# A minibinder on the CS domain of human calcyclin-binding protein

The surface this binder covers is a patch of β-sheet on the CS domain of human calcyclin-binding protein, with aromatic side chains in the middle and charged residues around them. All structures and binding effects here are computed estimates that experiments would have to confirm.

Target sequence: VKISNYGWDQSDKFVKIYITLTGVHQVPTENVQVHFTERSFDLLVKNLNGKSYSMIVNNLLKPISVEGSSKKVKTDTVLILCRKKVENTRWDYLT

Starting binder, 81 residues: GEVIKDFPGGAKPIVLSLLPPEMRKLFLIMLEDSAKDEDDDISIGIIPVYDDEDNGDTIILEYYFDRRTKESSYRLIFRNN

Backbone model:
């Protein structure tokens, strides 16, 4: 299932993508998978109420640090933290 | 065409009433996280509330939050192309 309910904001150091998925915090950690490149991320959530959910964002506006990027799973939410390669640079668009 | 509707911080309940329920939850989560972020003075968040890729109609919610002054504001952007 393609994820369409998301928002993003930014700080000096991060572009943050918020994805709401009801019940995602109850899925085993190994079923919430994120992969980064310098200009992309992908999220795969396996077996959430019998379905798999994905989001692929290619062509990020500006480069990110792969090693510095991470994810957090919160109540009904996945937070993707993309560390800006060049800090203090405003992104006008995500892609 | 483009139509922009601006809301002051006190109009948060009005902005919430204009969103689908799933987007209300997302908006509140983002605002709560932004209020706790101590790394920046200003947060700008963007939520694509509606996006019809076939005909280009979009609705985007932007929010602005200034931690120094505790001021916030919201903007709904309606595009019909």
């Amino acid at each position: 299932v393609k994820i369409s309910n998301y928002g993003w904001d930014q700080s000096d150091k991060f572009v943050k993508i918020y994805i709401t998925l009801t019940g995602v915090h109850q899925v085993p950690t190994e079923n919430v998978q994120v992969h980064f490149t310098e200009r992309s991320f992908d999220l795969l959530v396996k077996n959430l109420n019998g379905k798999s959910y994905s989001m692929i964002v290619n062509n990020l506006l500006k480069p990110i640090s792969v090693e510095g990027s991470s994810k957090k799973v919160k109540t009904d939410t996945v937070l993707i933290l993309c560390r800006k390669k060049v800090e203090n640079t405003r992104w006008d668009y995500l892609t | 065409g483009e139509v922009i509707k601006d809301f002051p911080g006190g109009a948060k309940p009005i902005v919430l009433s204009l969103l689908p329920p799933e987007m209300r939850k997302l908006f509140l989560i983002m605002l709560e996280d932004s209020a706790k972020d101590e790394d920046d003075d200003i947060s700008i968040g963007i939520i694509p509330v509606y996006d019809d890729e076939d005909n280009g109609d979009t609705i985007i919610l932007e929010y602005y939050f200034d931690r120094r002054t505790k001021e916030s504001s919201y903007r709904l952007i309606f595009r019909n192309n």

The binder's second helix lays Leu26 and Met30 against the target around Tyr6, Trp8 and Tyr18, while its second strand pairs with the target backbone, Ile46 to Trp8. Binder Lys25, Asp33 and Asp37 add salt bridges. Each design is compared with the baseline, the best one so far.

## The pairing strand

The first design combines Ser34Leu, Gly45Lys and Pro48Thr, and the calculation suggests poorer binding, so none is kept. On the helix, Leu34 loses the serine's hydrogen bond to target Asp9. On the strand, Lys45 gains a salt bridge to that aspartate and Thr48 a backbone hydrogen bond to target Tyr6. Binder Asp33 also loses its bridge to target Lys74. We cannot single out one mutation as the cause.

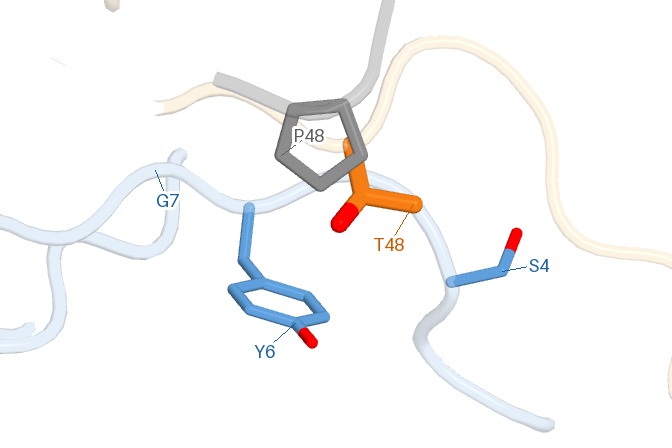
Pro48Thr, with the old side chain in gray, the new one in orange, and target Ser4, Tyr6 and Gly7 in blue. Only one of the repeated predictions is pictured each time, with dashes for its possible hydrogen bonds; some don't hold up in repeat predictions, and the text doesn't count them.

Relative to the baseline, Gly45Met is predicted to bind better, and it is carried forward. Like the glycine, Met45 only grazes target Trp8 and Asp9, so its contacts do not explain the gain. Replacing a flexible glycine may steady the strand. Elsewhere, binder Ile29 settles against target Thr77.

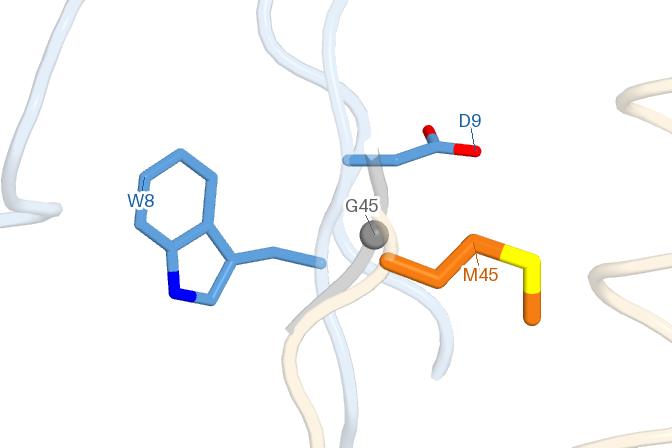
Gly45Met beside target Trp8 and Asp9.

If the binder now takes on Pro48Thr alone, its engagement is expected to be severely impaired, so proline stays. Packing against target Tyr6 gives way to a backbone hydrogen bond with it, which proline, lacking an amide hydrogen, cannot donate. In this setting the bond apparently fails to repay the packing lost here and at target Asp76 and Thr77.

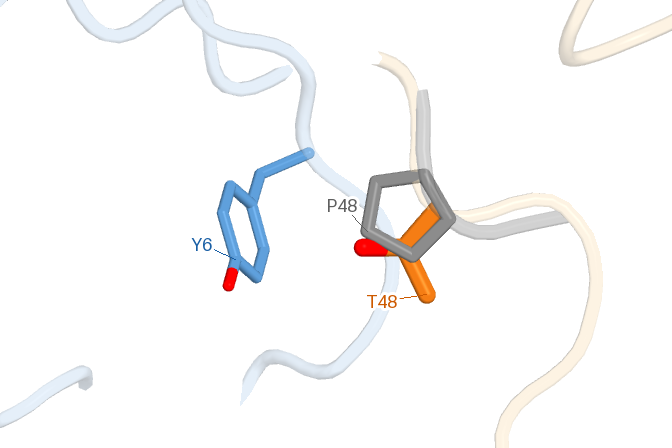
Pro48Thr beside target Tyr6.

## The rim and the acidic loop

Once Arg79Met is made in the fourth strand, the predicted interaction is badly undermined, and the mutation is dropped. Arg79 rests against target Tyr93, whereas methionine finds no lasting partner. A flat, cationic guanidinium suits an aromatic ring, which may be what is missed.

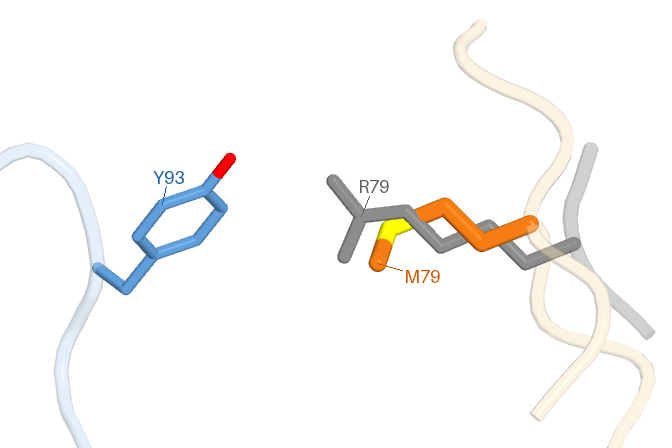
Arg79Met with target Tyr93.

Modelling Asp39Arg suggests essentially unchanged binding, and the baseline stands. In the binder's loop, Asp39 hydrogen-bonds to the backbone of target Asp12 despite their like charges. Arginine gives up that bond and approaches target Lys13, plausibly exchanging one repulsion for another.

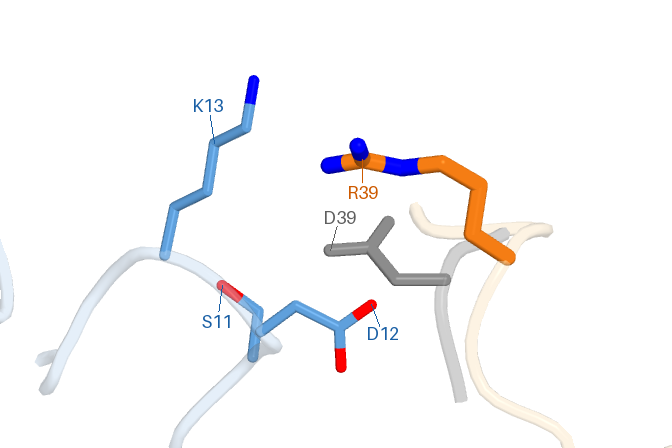
Asp39Arg near target Ser11, Asp12 and Lys13.

Against the baseline, a design with Ile29Ala, Asp37Glu and Glu53Tyr is predicted to bind worse and is set aside. The short Ala29 on the helix hardly reaches target Thr77, Glu37 keeps the loop's salt bridge to target Lys16, and strand position 53 goes from no stable contact to brushing target Ser4. Lost packing could contribute, but the effects are not separable.

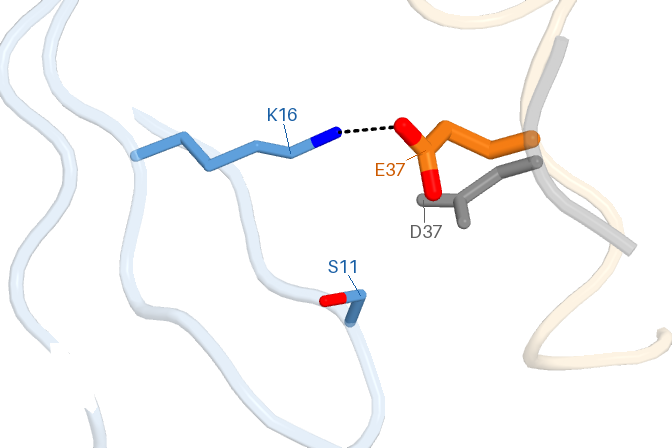
Asp37Glu with target Ser11 and Lys16.

## The strand alongside the target's tryptophan

With Ile44Gln, engagement is expected to be preserved without improving, so isoleucine remains. It only skims target Trp8, Asp9 and Arg90, while glutamine hydrogen-bonds to Arg90. Such a bond may gain little over those both partners could make with water.

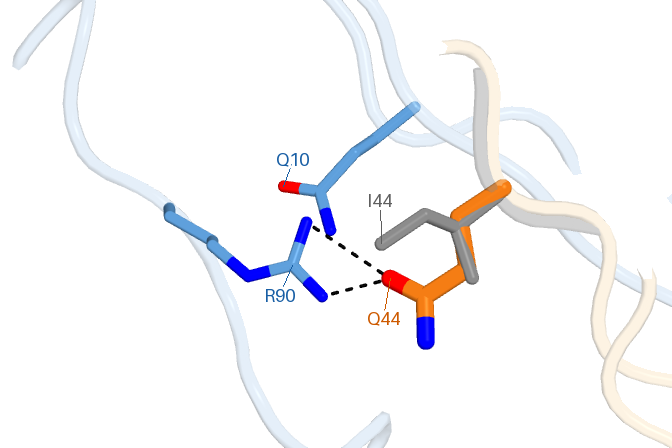
Ile44Gln near target Gln10 and Arg90.

Once Met45Lys is made, the interaction is predicted to weaken, and Met45 is retained. Lysine turns a glancing contact into packing and a salt bridge with target Asp9, but the binder's helix loses packing at target Thr20, Asp76 and Thr77. Those losses, or the cost of desolvating the charges, may outweigh the ion pair.

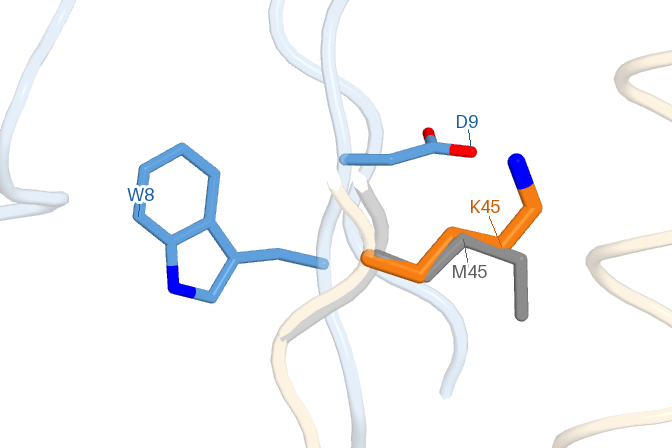
Met45Lys beside target Trp8 and Asp9.

The computed estimate for Ile47Phe suggests much poorer binding, so it is discarded. The ring presses on target Gly7, where isoleucine only brushes Tyr6 and Gly7. Meanwhile binder Asp33 loses its bridge to target Lys16, and binder Leu26 leaves target Thr20. My reading is that the extra bulk disturbs the seating of the helix.

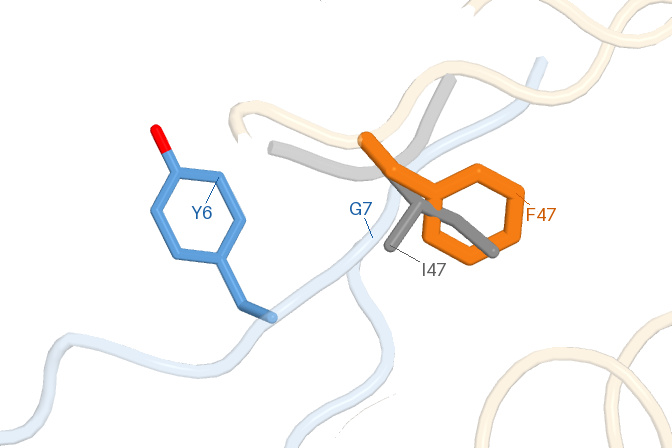
Ile47Phe beside target Tyr6 and Gly7.

## Helix and strand across the sheet

Relative to the baseline, Lys25Arg is predicted to bind about the same and is not adopted. Either side chain bridges from the helix to target Asp76, so the shared positive charge may be what counts. Arginine's added hydrogen bond to target Thr22 brings no evident benefit.

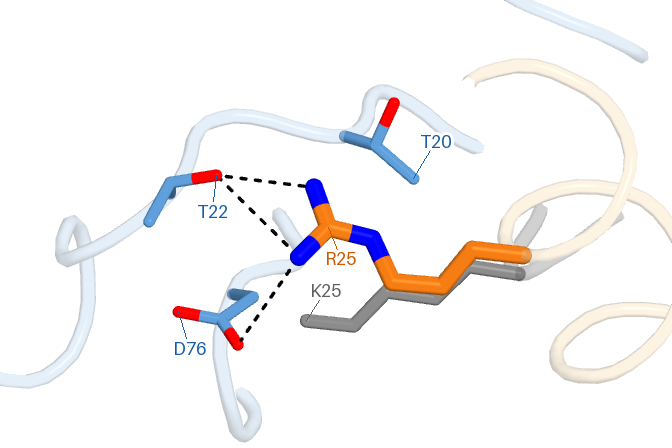
Lys25Arg with target Thr20, Thr22 and Asp76.

If the binder takes on Pro48Leu, its engagement is expected to be enhanced, and this becomes the baseline. Leucine only lightly contacts target Tyr6 and Gly7, giving up proline's packing on Tyr6. However, binder Ile47 now lies against target Trp8 and pairs with its backbone. That points to a shift in strand register, meaning which residues face each other, as the source of the gain.

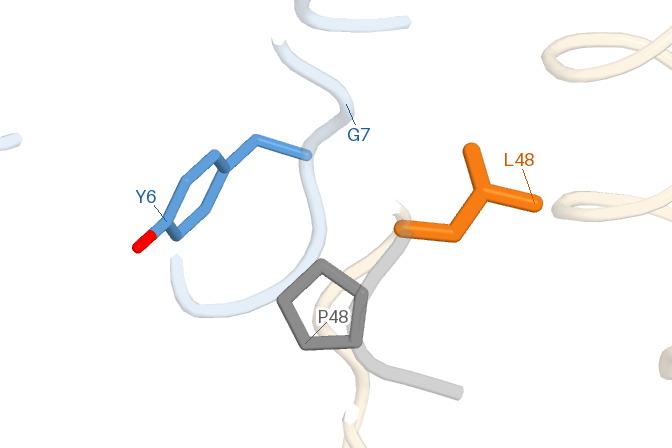
Pro48Leu beside target Tyr6 and Gly7.

Once Asp37Glu, Leu48Thr and Asp51Tyr are made together, the predicted interaction is strengthened, and all three are kept. Glu37 maintains the bridge to target Lys16. Tyr51 leans on target Asn5, replacing aspartate's hydrogen bonds to Ser4 and Asn5. Thr48 takes over from Ile47 both the packing and the backbone pairing with target Trp8, as though the register has slid again.

In the earlier, poorer designs, Thr48 pairs with target Tyr6 instead. Threonine generally suits strands, but its value here seems to depend on context, and the credit belongs to the combination.

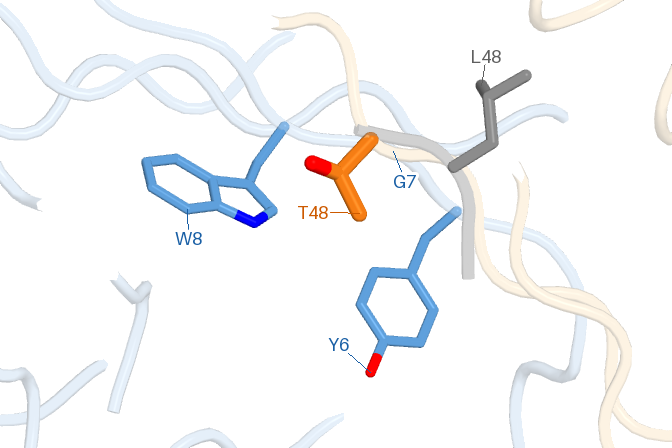
Leu48Thr with target Tyr6, Gly7 and Trp8.

Modelling Met30Tyr suggests far poorer binding, so methionine stays. From the helix, Met30 spreads over target Gly7, Trp8, Asp9 and Tyr18. Tyrosine leaves Trp8 and Asp9 and hydrogen-bonds to target Thr20 and the Tyr18 backbone. The whole binder shifts, and its Lys25 loses the bridge to target Asp76. The rigid ring probably cannot fit where the flexible methionine does.

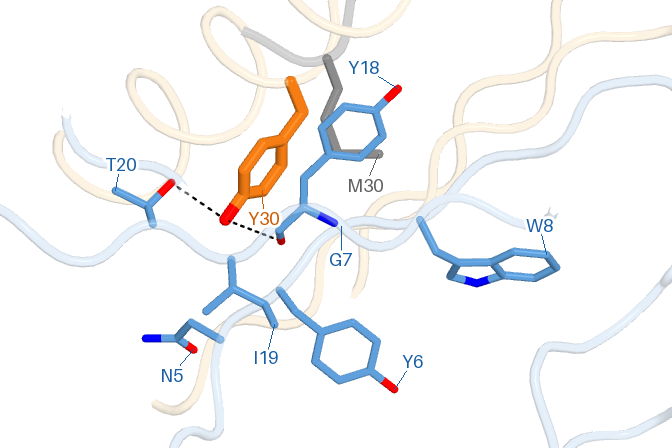
Met30Tyr among target residues including Tyr6, Gly7, Tyr18 and Thr20.

Compared with the baseline, Asp52Val is predicted to bind about as well, and it is not taken up. Both residues sit against target Ser4, but valine trades the strand's backbone pairing with Ser4 for a hydrogen bond to target Asn5. Binder Glu37 also loses its bridge to target Lys16, with little apparent net cost.

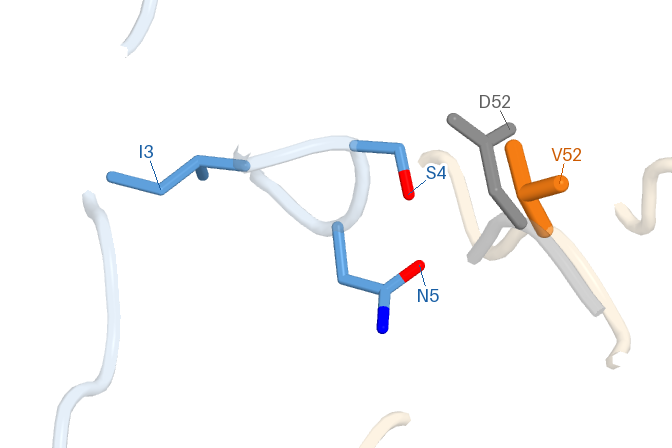
Asp52Val beside target Ile3, Ser4 and Asn5.

## The whole interface

The best design differs from the start by Asp37Glu, Gly45Met, Pro48Thr and Asp51Tyr. It is predicted to bind far better, with a confidently modelled interface.

Final binder: GEVIKDFPGGAKPIVLSLLPPEMRKLFLIMLEDSAKEEDDDISIMIITVYYDEDNGDTIILEYYFDRRTKESSYRLIFRNN

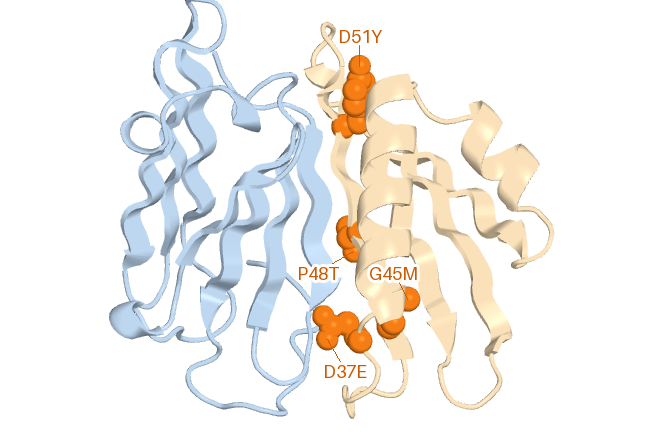
The final complex, with the target in pale blue, the binder in pale orange and the mutated side chains as orange spheres.

The predictions favor a binder strand that pairs along the target's backbone, with Thr48, Tyr50 and Asp52 opposite target Trp8, Tyr6 and Ser4. On the helix, they favor nonpolar side chains over the patch around target Tyr18, with leucine at 26 and a flexible methionine at 30. Complementary charges surround these: a positive residue at 25 for target Asp76, and acids at 33 and 37 for target Lys74 and Lys16. Methionine is preferred at binder position 45, and arginine at 79 beside target Tyr93.

They disfavor tyrosine at 30, phenylalanine at 47, lysine at 45, and Thr48 in the register that pairs it with target Tyr6. On this surface, an added hydrogen bond or salt bridge is not by itself expected to help, so judge each by what happens to the packing and strand pairing around it.